Nanobody substitutions against an HxlR family regulator

The target is an HxlR family transcriptional regulator from Actinomycetes: MATGLTGYDLLAEACPTRQVVYRLGDKWTLLVLYALSQRPHRFRELQRAVEGISQRMLTQTLRGLERDGLVDRAVAPTTPPQVTYSLTALGISLSDVVVRVRVWAYENIERIEIARHSYDAAADSDMQ

The starting nanobody, numbered sequentially along its chain: EVQLVESGGGLVQAGGSLRLSCVASGITSGIDFMAWYRQPPGNERDWVATINGGYTFYADSVKGRFTVSRDNAKNTLYLQMNSLEPEDTATYYCWDQRYKIWGQGTLVTVSS

Structure prediction before any mutation:
Amino acid sequence: MATGLTGYDLLAEACPTRQVVYRLGDKWTLLVLYALSQRPHRFRELQRAVEGISQRMLTQTLRGLERDGLVDRAVAPTTPPQVTYSLTALGISLSDVVVRVRVWAYENIERIEIARHSYDAAADSDMQ
Amino acid sequence: EVQLVESGGGLVQAGGSLRLSCVASGITSGIDFMAWYRQPPGNERDWVATINGGYTFYADSVKGRFTVSRDNAKNTLYLQMNSLEPEDTATYYCWDQRYKIWGQGTLVTVSS
């Protein structure tokens, strides 16, 4: 089917690589991957790190990442048992991309805010 | 086999400095996706600092005082610890996230 990178077409509706891109486009997925790029986390640590995520949404996000082979869930034999989430080898290979998205966002947010204000001002004028 | 060996721990007075080293043998891709942890006496192992994709991250308690760095030619991860406080007393461990392995640890004691 696909013959390496040139055999895929992200703009084709049936291309399986779309599933990966759609997952990364989810705000919770990207933020969870970013937190895990720093260090492994227990569930509650991760929930505190990703402000605003609900327990349900974090559970769903982690299950999806685990299903995609990007995150490992490990249970330590302690009392009580401790569950830790960390990046797999595949997840580590993706973490560089995730960190670069953060860098770009930090560097460009002020330009984006200026553009948003200009757009919103023009849109308000058109309505009047 | 991938092995991590820490060194550079010892006794130091508050306000002093130490540089820890973690030599990684069996790694051919360079020093990356590695971290420092510490375990104070009678406590759990706590995250200290990480190097990932050439970016560094720090626990709040050490920001501005500790610096993680690497030397790929020597296959070594470093932790420069400045302005040491008695609360920094711990066994310090090197962690490789890719291979999920720990070093043996090196003891740092900060005396008042």

All structures and effects on binding described here are computed estimates, and none has been tested by experiment.

1. Is the target predicted to be bound less tightly after F to D at position 57 of the binder? Yes, less tightly than by the template, the best design so far, which here is the starting nanobody. In CDR2, F57 rests against Y34 and Q38 on a target helix. Aspartate replaces that broad ring with a small charged group that is costly to bury, and the mutant has no reliable modelled placement.

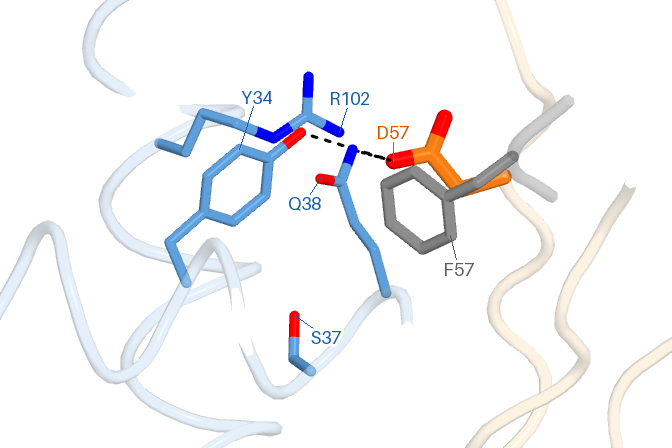
F to D at binder position 57 near target Y34, S37, Q38 and R102, with the old side chain gray, the new one orange and target residues blue. Dashes in these pictures mark polar contacts in a single prediction; the discussion ignores those that don't recur across predictions.

2. How does a mutant with F to A at position 57 and Q to L at position 97 compare with the template in predicted affinity? It falls short. Alanine removes the ring that meets target Y34 and Q38, while leucine replaces a polar CDR3 side chain lying against target I92. The resulting pose is uncertain, and either substitution could be responsible.

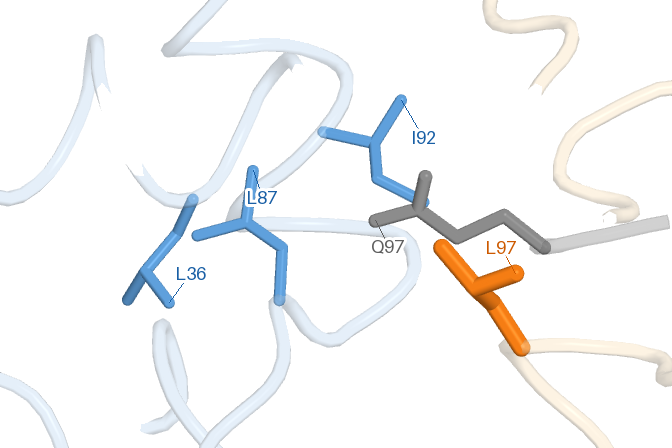
Q to L at binder position 97, with target L36, L87 and I92.

3. Is F to L at position 57 likely to make the binder stickier toward the target? No, it is predicted to be less sticky. Leucine stays hydrophobic but lacks the flat face that F57 presents to target Y34 and Q38. The mutant cannot be placed with confidence, which suggests that greasiness alone is not enough here.

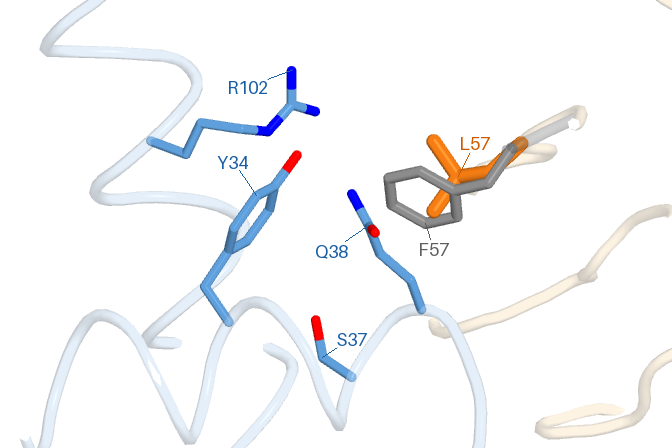
F to L at binder position 57, with target Y34, S37, Q38 and R102.

4. Suppose N to T at position 52 were present. Would the nanobody be expected to become a poorer binder? Yes, a poorer one. N52, in CDR2, hydrogen-bonds to the backbone of target S37 and to target S95, linking separate helices. Threonine is polar too, but its shorter reach may not span that gap, and no dependable pose emerges.

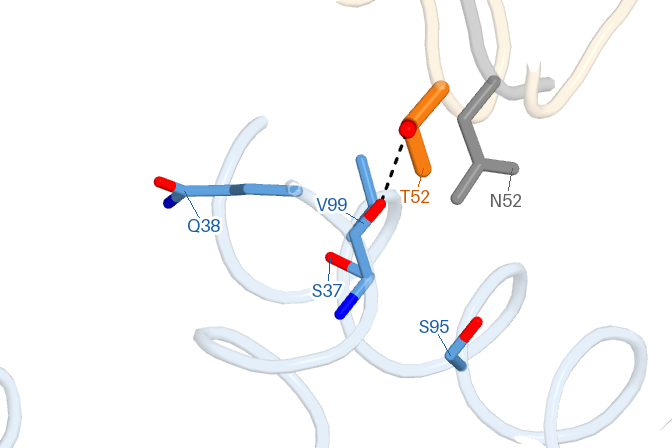
N to T at binder position 52, with target S37, Q38, S95 and V99.

5. Will the modelled hold on the target be looser after Q to W at position 97? Yes, looser. The binder's Q97 lies against target I92, a hydrophobic neighbor that might seem to invite an indole ring. Yet the mutant's position on the target is unresolved, perhaps because tryptophan is too bulky for the space.

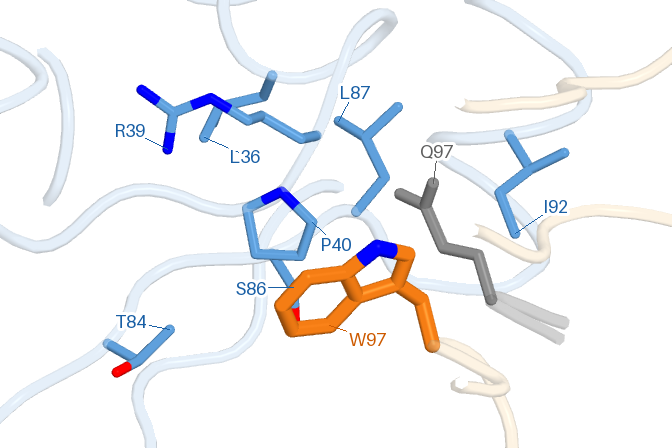
Q to W at binder position 97, with target residues including P40, L87 and I92.

6. Where does a mutant with F to R at position 57 and Q to Y at position 97 stand in predicted affinity? It ranks below the template. Arginine puts a flexible, charged chain where a ring met target Y34 and Q38, and tyrosine adds bulk beside target I92. No trustworthy pose results, and the effects of the two substitutions cannot be separated.

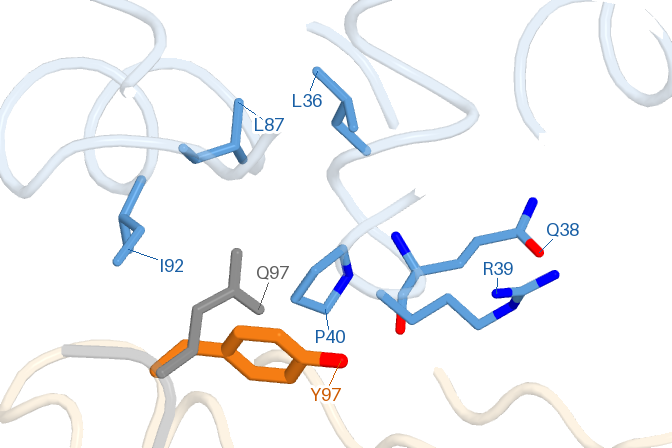
Q to Y at binder position 97, overlaid on the template's pose, with target residues including P40, L87 and I92.

7. Is F to I at position 57 likely to make the binder stickier? No, the prediction is for a less sticky binder, with no settled placement. Isoleucine branches close to the backbone and probably cannot cover target Y34 and Q38 as phenylalanine does. Together with the leucine result, this points to shape as well as hydrophobicity.

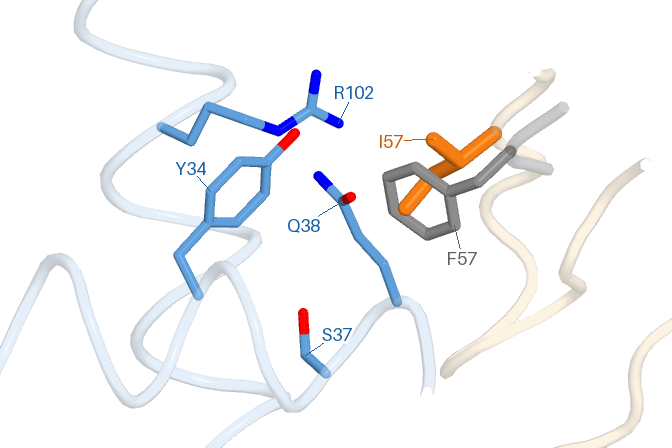
F to I at binder position 57, with target Y34, S37, Q38 and R102.

8. With K to F at position 100, would the nanobody be a poorer binder in the model? Yes, a poorer one. K100, in CDR3, forms a salt bridge with target D72 and a hydrogen bond to the backbone of target L87, both in strands. A phenyl ring can supply neither interaction, which plausibly explains why the pose becomes unreliable.

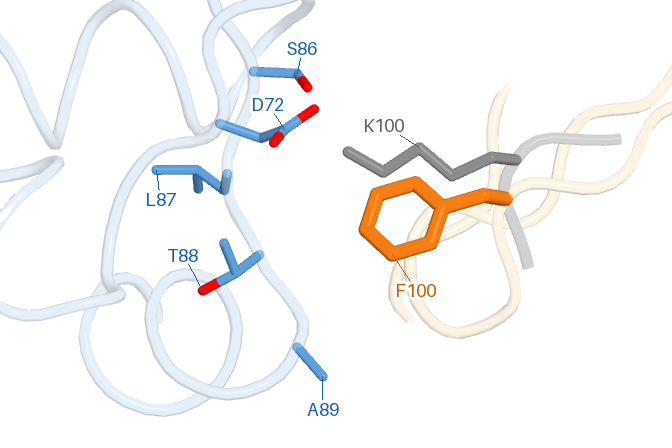
K to F at binder position 100, with target residues including D72, S86 and L87.

9. Should we expect the target to be bound less tightly after F to H at position 57? Yes, predicted binding is weaker, and the binder's placement is in doubt. Histidine keeps an aromatic ring, but a smaller and more polar one. The surface formed by target Y34 and Q38 seems to prefer the larger, nonpolar face of phenylalanine.

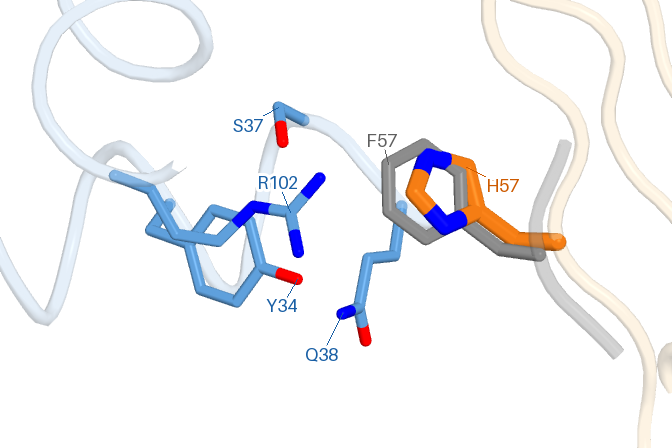
F to H at binder position 57, with target Y34, S37, Q38 and R102.

10. How does the mutant with N to Y at position 52 compare with the template in computed affinity? It falls short. Tyrosine carries its hydroxyl at the far end of a rigid ring, probably too far out to reproduce the hydrogen bonds from N52 to target S37 and S95. The model offers no convincing arrangement for this complex.

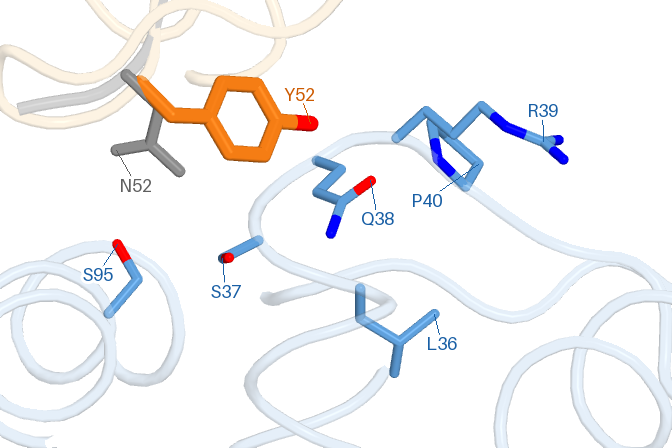
N to Y at binder position 52, overlaid on the template's pose, with target residues including S37, Q38 and S95.

11. Is N to R at position 52 likely to give a stickier binder? No, it is computed to be less sticky, again without a secure pose. Arginine is a good hydrogen-bond donor, but it is long and charged. Since shorter and bulkier replacements also lose ground, the site between target S37 and S95 appears to suit the size and geometry of asparagine's amide.

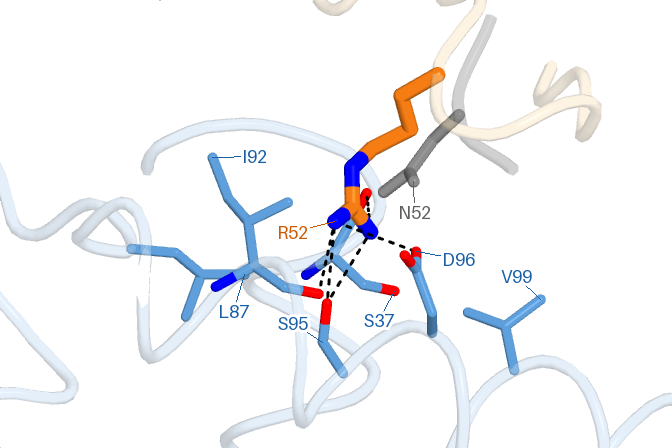
N to R at binder position 52, with target residues including S37, S95 and D96.

12. Suppose R to E at position 98 were present. Would predicted binding be poorer? No, it would be far better, and this mutant becomes the template. In CDR3, R98 leans on target I92, whereas E98 only grazes it. The new contacts arise elsewhere: binder F33 meets target S37 and Q38, and binder Q97 meets target P40. Removing the long, positive side chain may let the neighboring loops settle closer, but the contacts of E98 itself do not explain the gain.

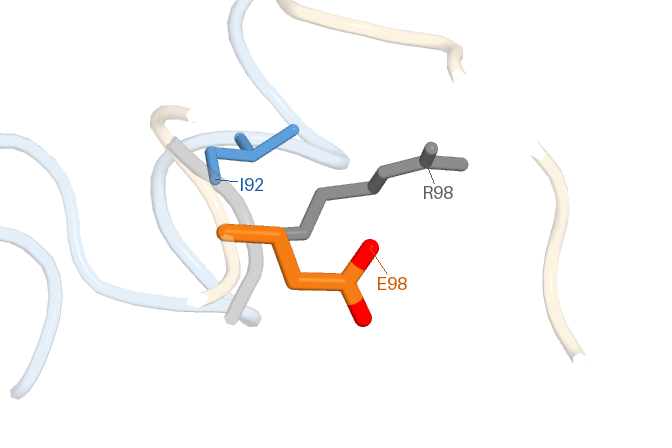
R to E at binder position 98, with target I92.

13. Is the target predicted to be bound less tightly after F to L at position 33 together with F to L at position 57? Yes, far less tightly. In the new template, F33 of CDR1 touches target S37, Q38 and I92, while F57 touches target Y34, Q38 and V99. With both rings gone, the pose is undetermined. Leucine at 57 was already unfavorable in the starting design, so the cost of changing F33 remains unknown.

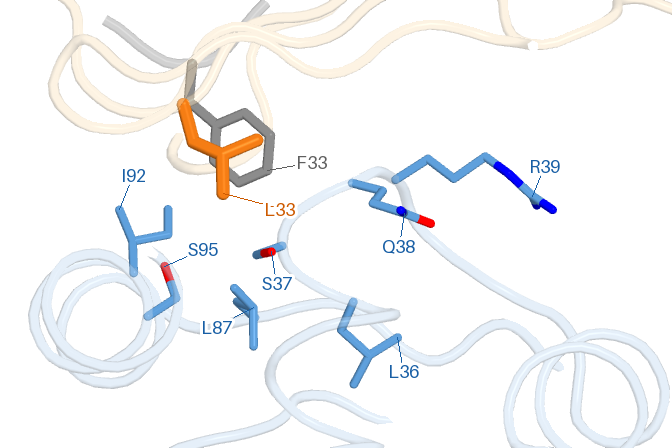
F to L at binder position 33, with target residues including S37, Q38 and I92.

14. How does the mutant with Y to W at position 55 compare in predicted affinity? It outperforms the template and takes its place. Y55, in CDR2, lies against V99 and V103 on a target helix. W55 keeps those contacts, reaches target R100 and hydrogen-bonds to target D96. The broader ring and its NH donor seem to suit this partly hydrophobic, partly charged surface, even though binder F57 loses contact with target V99 and binder Q97 with target P40.

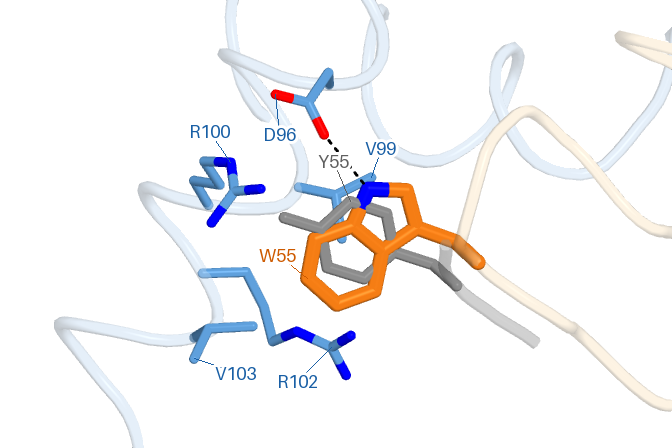
Y to W at binder position 55, with target residues including D96, V99, R100 and V103.

15. Is Q to E at position 97 likely to make the binder stickier? No, it is predicted to be far less sticky, and the template stays. Here Q97 hydrogen-bonds to the backbone of target L87 and sits against target I92. Glutamate has nearly the same shape, but the mutant has no credible pose. One possibility is that another negative charge is poorly tolerated in a binder that already carries D32 and E98.

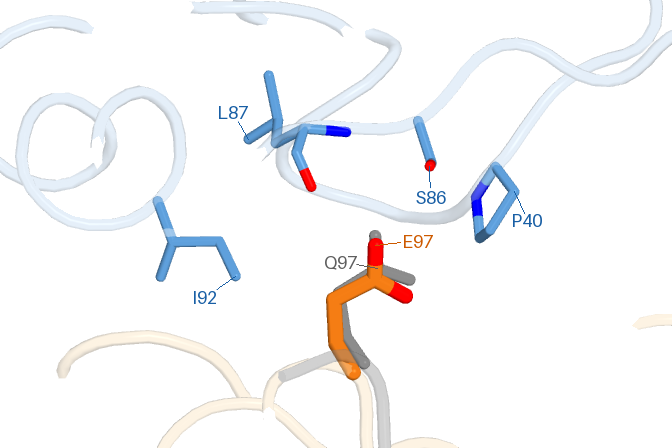
Q to E at binder position 97, overlaid on the template's pose, with target P40, S86, L87 and I92.

16. Suppose D to L at position 32 and Q to E at position 97 were both present. Would the binder be expected to be poorer? No, it is predicted to be better, and it becomes the template. In CDR1, D32 hardly reaches target I92, whereas L32 nestles against it. E97 keeps the contact with I92 and the hydrogen bond to the L87 backbone, and it also meets target P40. Binder F57 regains target V99, and binder K100 regains its bond to the L87 backbone. Because E97 alone fares badly on the same template, L32 makes the difference, perhaps by adding hydrophobic contact while removing a negative charge. L32 is not tested alone, so whether E97 helps is unknown.

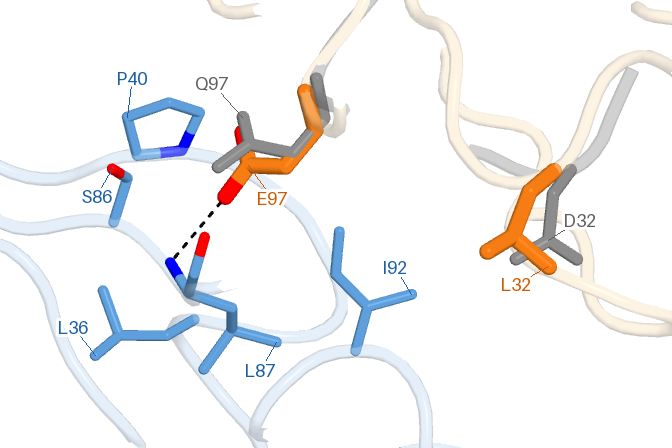
D to L at binder position 32 and Q to E at position 97, with target residues including P40, L87 and I92.

17. Will the target be held less tightly in the model after F to Q at position 57? Yes, far less tightly, so the template is kept. F57 now spans target Y34, Q38 and V99. A flexible, polar glutamine probably cannot cover that patch, and the mutant is left without a well-defined placement.

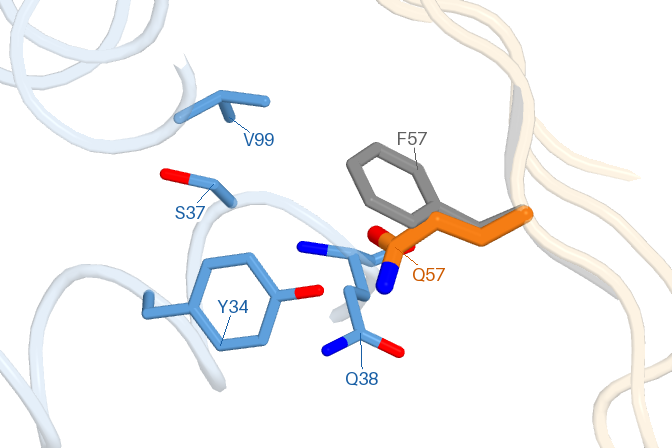
F to Q at binder position 57, overlaid on the template's pose, with target Y34, S37, Q38 and V99.

The best design overall is mutant 16, which has a confidently modelled interface and is predicted to bind far better than the starting nanobody. It carries D to L at position 32, Y to W at position 55, Q to E at position 97 and R to E at position 98.

Its sequence is: EVQLVESGGGLVQAGGSLRLSCVASGITSGILFMAWYRQPPGNERDWVATINGGWTFYADSVKGRFTVSRDNAKNTLYLQMNSLEPEDTATYYCWDEEYKIWGQGTLVTVSS

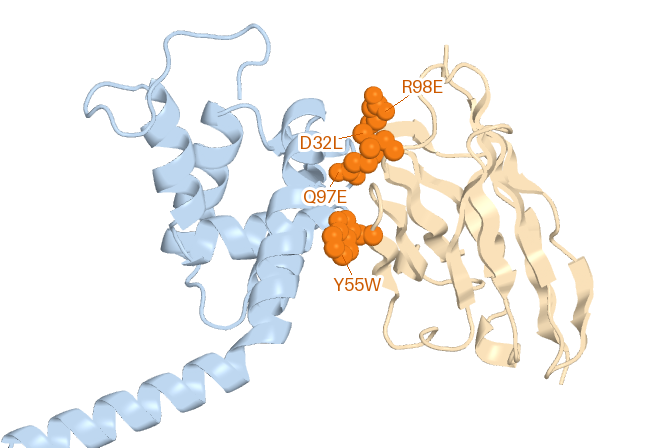
The whole final complex, with the target pale blue, the binder pale orange and the side chains that differ from the start as orange spheres.

Against this target, the predictions favor aromatic side chains over the helices. Binder F57 covers target Y34, Q38 and V99, and every mutant that replaces it ranks lower. Binder W55 is preferred to tyrosine along target D96, V99, R100 and V103. Binder F33 lies against target S37, Q38 and I92, and a hydrophobic L32 joins it at I92, at least in combination with E97.

The favored polar contacts appear to depend on fit. Binder position 52 does best with asparagine, linking target S37 and S95. Position 100 does better with lysine than with phenylalanine, and in the final model it bonds to target S86 and the L87 backbone rather than to D72. Binder E97 also bonds to that backbone, and position 98 favors glutamate over arginine despite making little contact. Other contacts are present but never varied: binder E44 pairs with target R42, binder W47 and W95 meet target R39 and P40 respectively, and binder T50 bonds to the backbone of target Q38.

The predictions argue against smaller, aliphatic or polar replacements for binder F57, shorter or bulkier residues at 52, tryptophan at 97, and glutamate at 97 while D32 remains.